The target was a bacterial YdhG-like domain-containing protein.

Target sequence: MAENKTKPTGVSPTKFINELEDPQQRKDCKQLVKMMKSATGEKAVMWGPSIVGFGAYHYKYASGHEGDMMIVGFAPRKSQLSLYLSCDIQQSADLLAKLGKHKTGKGCLYIKKLEDVDQDVLTALIQRGIDEVEQKHPQT

Starting nanobody, numbered sequentially along the chain: DVQLVESGGGLVQPGGSLRLSCAASESISSLPRMAWYRQGPGEQRELVAVIRSDGSTRYADSVKGRFTISRDNAKNMVYLLMSNLRPEDTAVYYCNRPFKTPWGQGTQVTVSS

Structure prediction before any mutation:
């Protein structure tokens, strides 16, 4: 997944979102910013060309590979929203069963639009993902 | 910068109870998350409990039903009420904001007969 090499940029997330052609995606992305900013206490930052991320943590694997990554984030795609919630999908089956219309794959949650999902359940998934990042990557 | 000081640890028998306290130097009401962690002998620090600004909580499976995290925004305090303690709960307990450094000194909890 190319996002492991993605780094923060100085590009404005607000400008990026306002330039999206699809009005539904603009509305949904603005709401996702509110949700993820509230959950993390961090401002939106662009990670690479298309990922809007919130917070950062340092990871270091046993292999010696290390770097920085956003805690949670999202990216508007051509026909869907990719949600980077950092939660273990297998440990989230209870919430996913209540979420509404979605797909999972390669550590990502995909939804077509926010109105397809229960936003309280999505908030719970975001919160769980933040907890899991902290547990797996304790900062020293 | 918020400073956090843990207290309330001690020696307790199995089945006993303790309440840990975390005193913050500044207001905690605007912080999105506060948490308790613990580190046993030779182990990595692990998340024990989280309390969020909306009052919702989450617990590690090993402590569910026995521990309760709470907060008092007026006193800038976060608490961990530990009940039905077991020897495996022996650890240094820390309070912090997730993803933030530095760590405090912690408070030792020892569960032994």
């Amino acid at each position: 997944m190319a996002e492991n090499k993605t780094k923060p940029t100085g590009v404005s997330p607000t400008k990026f979102i306002n330039e999206l052609e699809d009005p539904q995606q603009r509305k949904d992305c603005k709401q996702l910013v509110k949700m993820m900013k509230s959950a993390t206490g961090e401002k939106a930052v662009m990670w690479g060309p298309s990922i809007v991320g919130f917070g950062a943590y340092h990871y270091k694997y046993a292999s010696g590979h290390e770097g920085d990554m956003m805690i949670v984030g999202f990216a508007p795609r051509k026909s869907q929203l990719s949600l980077y919630l950092s939660c273990d999908i297998q440990q989230s089956a209870d919430l996913l069963a209540k979420l509404g219309k979605h797909k999972t794959g390669k550590g990502c949650l995909y939804i077509k639009k926010l109105e397809d999902v229960d936003q309280d359940v999505l908030t719970a998934l975001i919160q769980r993902g933040i907890d899991e990042v902290e547990q797996k990557h304790p900062q020293t | 910068d918020v400073q956090l000081v843990e207290s309330g640890g001690g020696l307790v028998q199995p089945g006993g109870s303790l309440r840990l306290s975390c005193a913050a130097s500044e207001s905690i009401s605007s912080l999105p998350r506060m948490a308790w962690y613990r580190q046993g002998p030779g182990e990595q620090r692990e998340l024990v409990a989280v309390i969020r600004s909306d009052g919702s909580t989450r617990y590690a499976d090993s402590v569910k039903g026995r521990f309760t995290i709470s907060r008092d925004n007026a006193k800038n305090m976060v608490y961990l009420l530990m009940s039905n303690l077991r020897p495996e709960d022996t650890a240094v307990y820390y309070c912090n904001r997730p993803f933030k450094t530095p760590w405090g000194q912690g408070t030792q909890v020892t569960v032994s007969s």

All structures here were modeled, so every effect on binding is a prediction rather than a measurement.

The first variant combined P32R, R52N, R58H and F99L. In the starting binder, P32 rested on target G41, R52 and R58 formed salt bridges with target D131, and F99 lay against target Y57, I71, I130, V133 and E134. By the model, this variant was less likely to bind. It had no reliable pose. Lost charge pairing and a smaller side chain on a largely hydrophobic patch were plausible, inseparable causes.

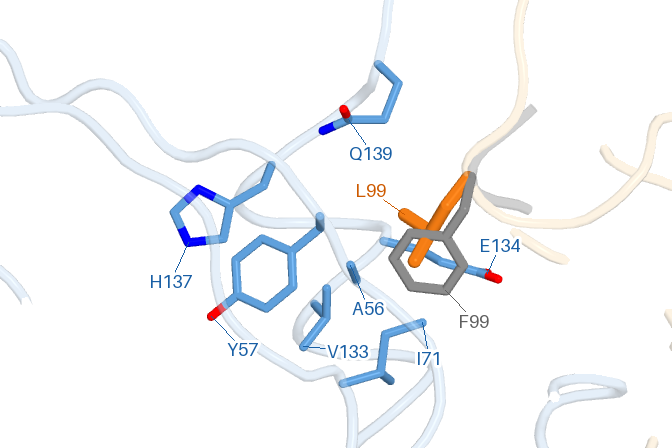
F99L near target Y57, I71, V133 and E134, with the old side chain gray, the new one orange and target residues blue. These views use one predicted model apiece and draw its polar contacts as dashes; the description keeps to bonds found in a majority of the models.

G55D altered a CDR2 glycine that had no lasting contact with the target. The predicted likelihood of binding stayed about the same. The aspartate also made no contact, which probably explained its tolerance, although binder L47 now touched target E134. The starting design was kept.

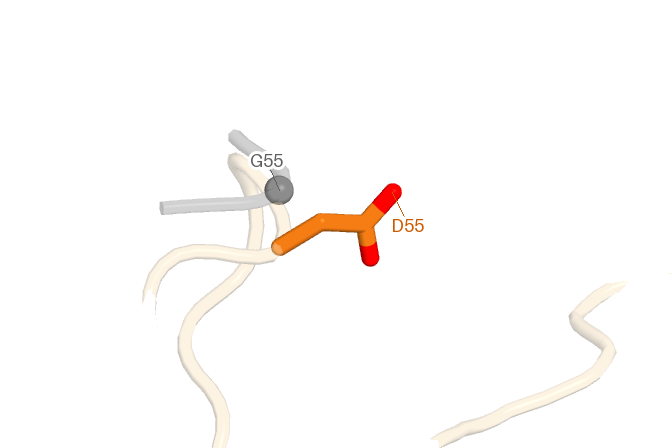
G55D, with no target residue close enough to draw.

P32S, R33Y, P98H and K100R came next. Binder R33 had hydrogen-bonded to target Q127, leaned on I130 and paired with D131, while K100 paired with target E42. The prolines at 32 and 98 touched target G41 and, faintly, E134. The model made this variant far less likely to bind and could not place it with confidence. Removing the positive charge beside target D131 may have contributed.

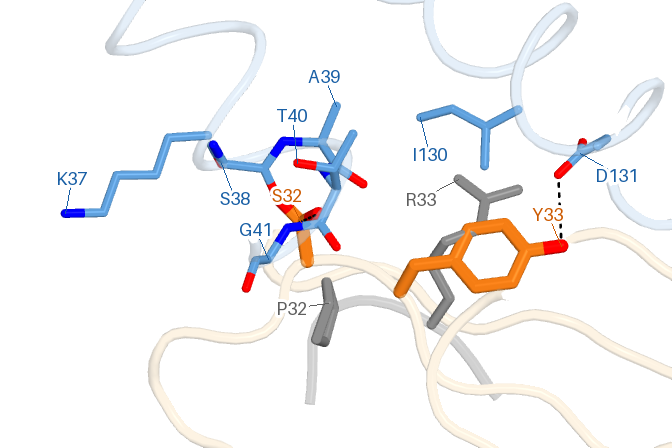
R33Y and P32S near target S38, G41, I130 and D131.

T101S removed a methyl group from a CDR3 residue that only grazed target T140. Binding was about as likely as before, by the model. Serine kept the same faint contact, suggesting that the methyl did little. Binder R58 no longer sat near the like-charged target R128, but the swap was not retained.

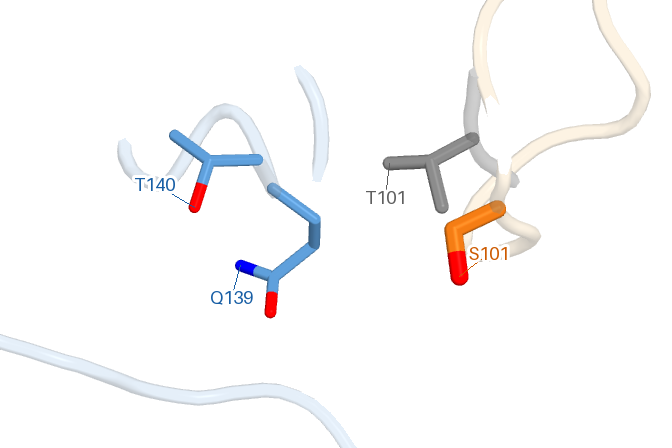
T101S beside target Q139 and T140.

P32G, P98R and T101I replaced the binder's contact with target G41 and its light touches on E134 and T140. The result was less likely to bind in the model, and its pose was uncertain. Replacing both prolines might have loosened the loops, but the old contacts offered no clear explanation.

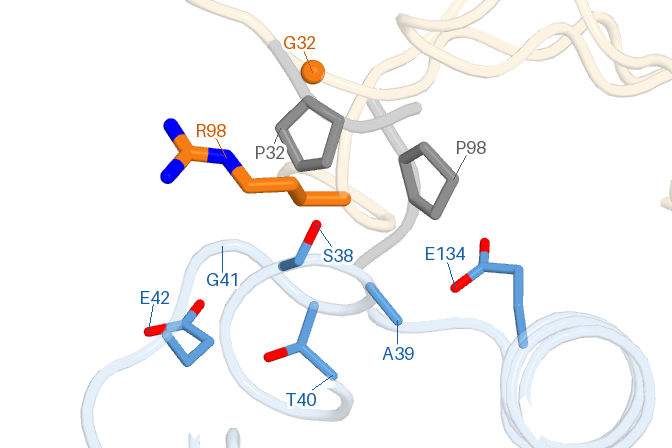
P98R and P32G, laid onto the earlier design's pose, near target G41, E42 and E134.

Another variant carried P32L, R33T, V50N and K100L. Binder P32 had touched target G41, R33 and K100 had paired with target D131 and E42, and V50 had just reached D131. Predicted binding became much less likely, and no dependable pose emerged. Neutral side chains could not replace those salt bridges, a probable cost against an acidic surface.

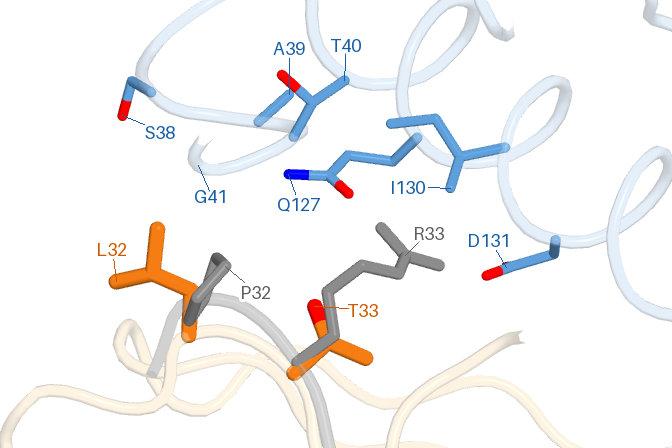
R33T and P32L, laid onto the earlier design's pose, near target G41, Q127, I130 and D131.

R33K, R52F, P98I and F99L were then combined. Both binder arginines had engaged target Q127 and D131, P98 had brushed target E134, and F99 had covered the patch around target I71. The model rated this variant less likely to bind and left its placement unresolved. Lysine kept the charge at 33 but has fewer hydrogen-bond donors than arginine, while phenylalanine at 52 offered neither charge nor donors. No single swap could be blamed.

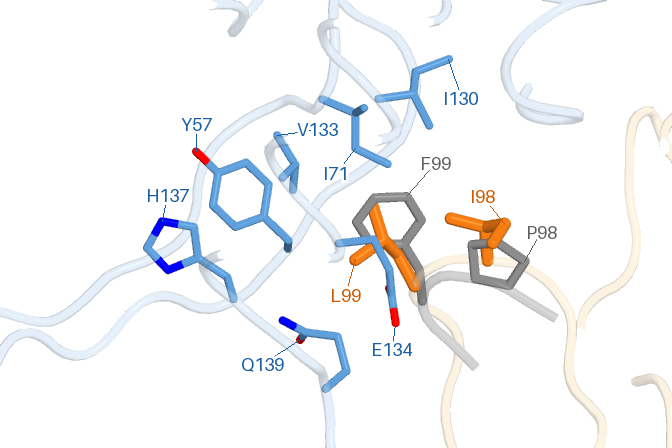
F99L and P98I near target Y57, I71, V133 and E134.

P32A, on its own, replaced the CDR1 proline lying on target G41. By the model, the variant was more likely to bind, and it became the best design so far. Alanine lightly touched target S38 through G41, at the end of a helix, and binder R58 lost its close approach to target R128. In this setting the smaller residue may have let CDR1 settle more comfortably.

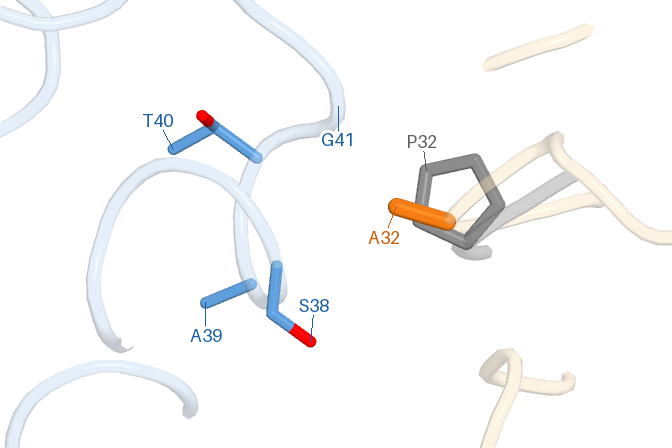
P32A beside target S38, A39, T40 and G41.

A32H, S53Q and K100N were added to that design. Binder A32 had skimmed target S38 through G41, S53 had grazed target S38, and K100 had paired with target E42. Binding was predicted to be less likely. H32 hydrogen-bonded to the target's S38 backbone, and binder R33 gained a salt bridge to target E134, but Q53 and N100 held no contacts. Binder Y37 also lost target E134, and R52 lost its hydrogen bond to target Q127. The losses apparently outweighed the gains.

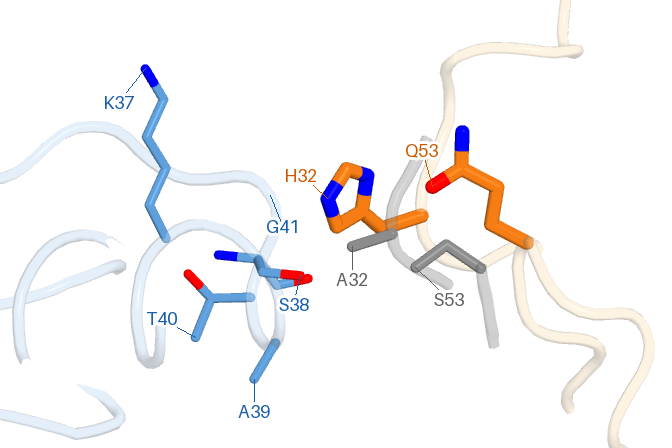
A32H and S53Q near target K37 through G41.

F99S alone was tried on the P32A design, replacing the ring that lay on target Y57, I71, I130, V133 and E134. This variant was far less likely to bind, by the model, and had no trustworthy pose. With the rest of CDR3 unchanged, serine was probably too small and polar to cover the hydrophobic patch.

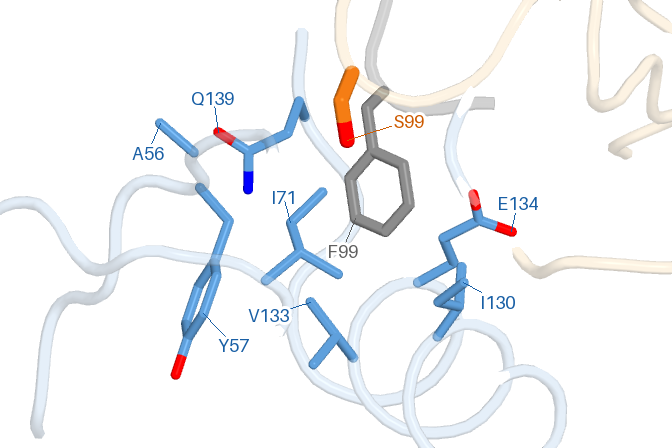
F99S near target Y57, I71, I130, V133 and E134.

The next variant joined G55D, P98L, F99S and T101R. Binder G55 had been out of contact, P98 had rested on target E134, F99 had covered the target's I71 patch, and T101 had grazed target T140. The model found it far more likely to bind, making it the best design so far.

Binder L98 now lay against target T40, E42, I71 and E134. S99 hydrogen-bonded to target E134 and touched Q139, R101 hydrogen-bonded to target T140, including its backbone, and D55 remained out of contact. Binder R33 lost its hydrogen bond to target Q127 but paired with E134, R97 paired with target E42, and Q44 reached target P138. Leucine seemed to have taken over the hydrophobic role, freeing position 99 for polar contacts, although neither P98L nor T101R was tested alone.

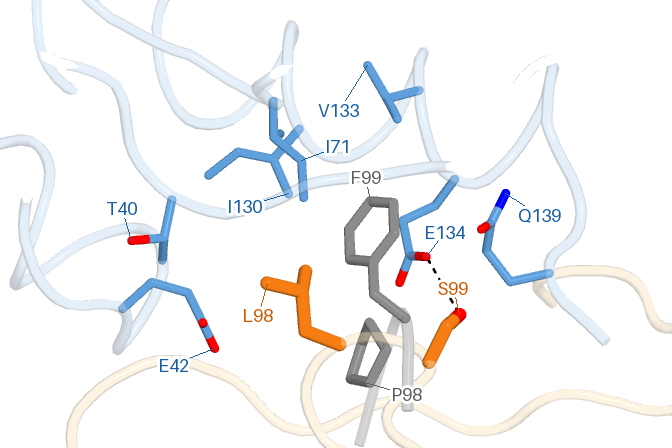
F99S and P98L near target T40, E42, I71, E134 and Q139.

D54N removed a negative charge from a CDR2 position with no stable target contact. The modeled chance of binding fell. N54 made no contact either, yet binder L98 lost target T40, R101 lost a hydrogen bond to target T140, and S99 bonded to target E134 through backbone instead of side chain. Any effect was presumably indirect, and the swap was set aside.

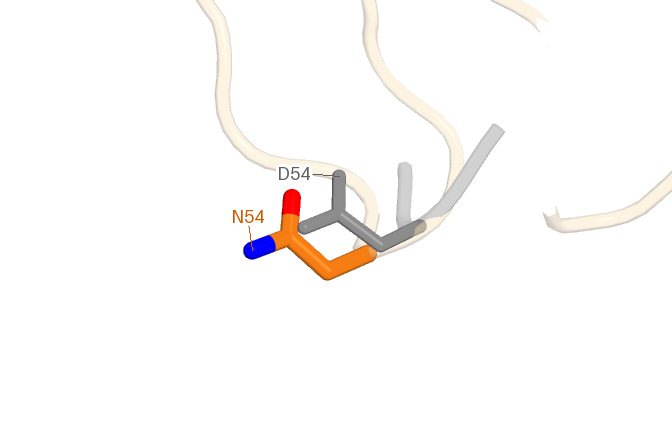
D54N, with no target residue within drawing range.

L31I changed the branching of a CDR1 side chain that did not engage the target. The model judged binding about equally likely. Isoleucine also stayed clear of the target, as might be expected of so similar a residue, and leucine was kept.

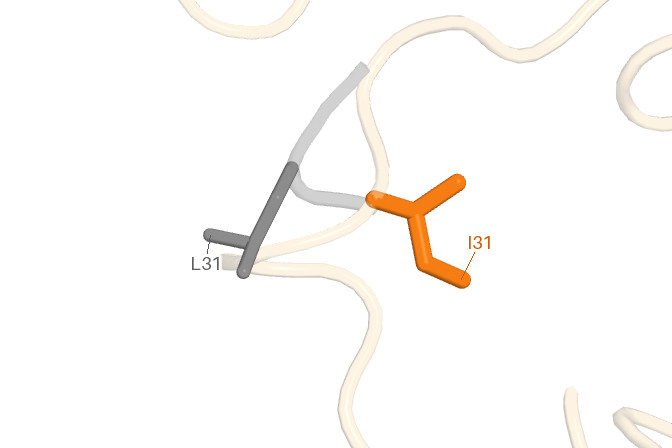
L31I, with no target residue near enough to show.

A32P, L98P and S99L followed. Binder A32 had rested on target T40, L98 on target T40, E42, I71 and E134, and S99 had hydrogen-bonded to target E134. By the model, this combination was much less likely to bind. P32 touched target A39 and G41, P98 reached only target E134, and L99 lay on target I71, V133, E134 and Q139. Binder R33 regained target Q127, but Y37 lost target E134 and Q44 lost target P138. Leucine at 99 seemingly could not make up for the lost packing at 98 and the lost hydrogen bonds.

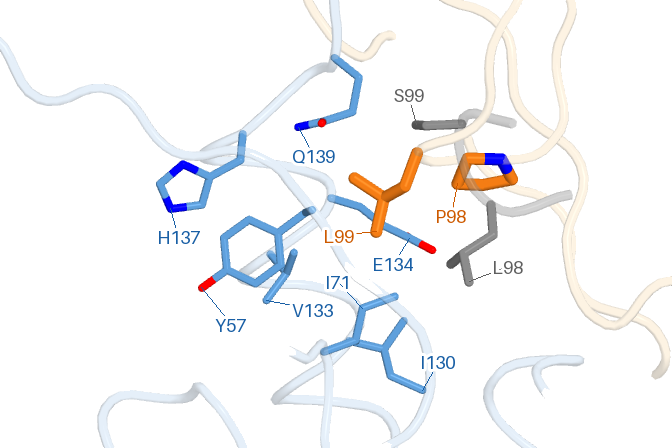
S99L and L98P near target Y57, I71, V133, E134 and Q139.

A32P, D54N and S56I were also made on the best design so far, in which A32 touched target T40 while D54 and S56 had no settled contacts. This variant was more likely to bind in the model and was kept. P32 lay on target S38 and G41, while N54 and I56 remained out of contact. Binder R52 traded its salt bridge with target D131 for a hydrogen bond to the A39 backbone, R58 packed against target R128, and S99 added a backbone hydrogen bond to target E134. The contacts did not single out a cause, and the earlier results for P32A and D54N suggested that both positions depended on context.

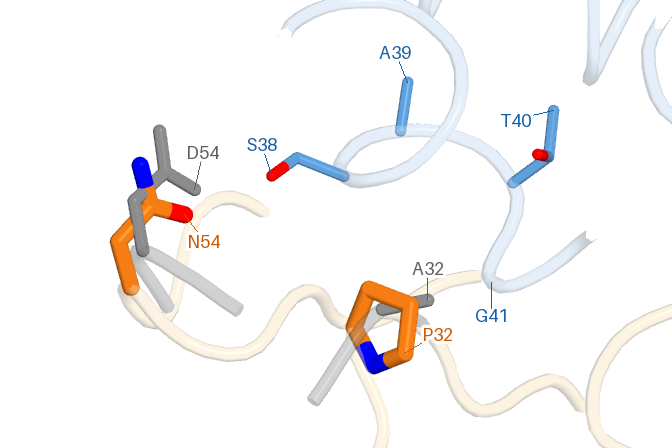
A32P and D54N, with target S38, A39, T40 and G41.

That variant was the best overall. It had a confidently modeled interface and was predicted to be far more likely to bind than the start, from which it differed by D54N, G55D, S56I, P98L, F99S and T101R.

Final sequence: DVQLVESGGGLVQPGGSLRLSCAASESISSLPRMAWYRQGPGEQRELVAVIRSNDITRYADSVKGRFTISRDNAKNMVYLLMSNLRPEDTAVYYCNRLSKRPWGQGTQVTVSS

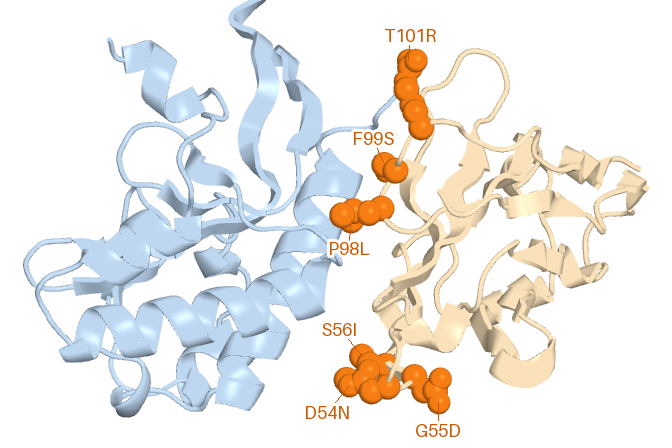
The final complex, with the target pale blue, the binder pale orange and side chains that differ from the start as orange spheres.

The predictions favored positive charge facing the target's acidic residues: binder R33 against D131 and E134, R58 against D131 despite nearby target R128, and R97 and K100 against E42. They also favored a sizable hydrophobic side chain on target I71, best supplied by binder L98 with a small polar S99 beside it. Hydrogen bonds completed the interface, from binder Y37 and S99 to target E134, from R52 to the target's A39 backbone, and from R101 and W103 to target T140. Position 32, beside target G41, did best with a compact alanine or proline, depending on its surroundings.

The main thing to avoid, by the model, was shrinking F99 with nothing else to cover target I71. Every variant that replaced binder R33, R52 or K100 also fared worse, though always alongside other swaps.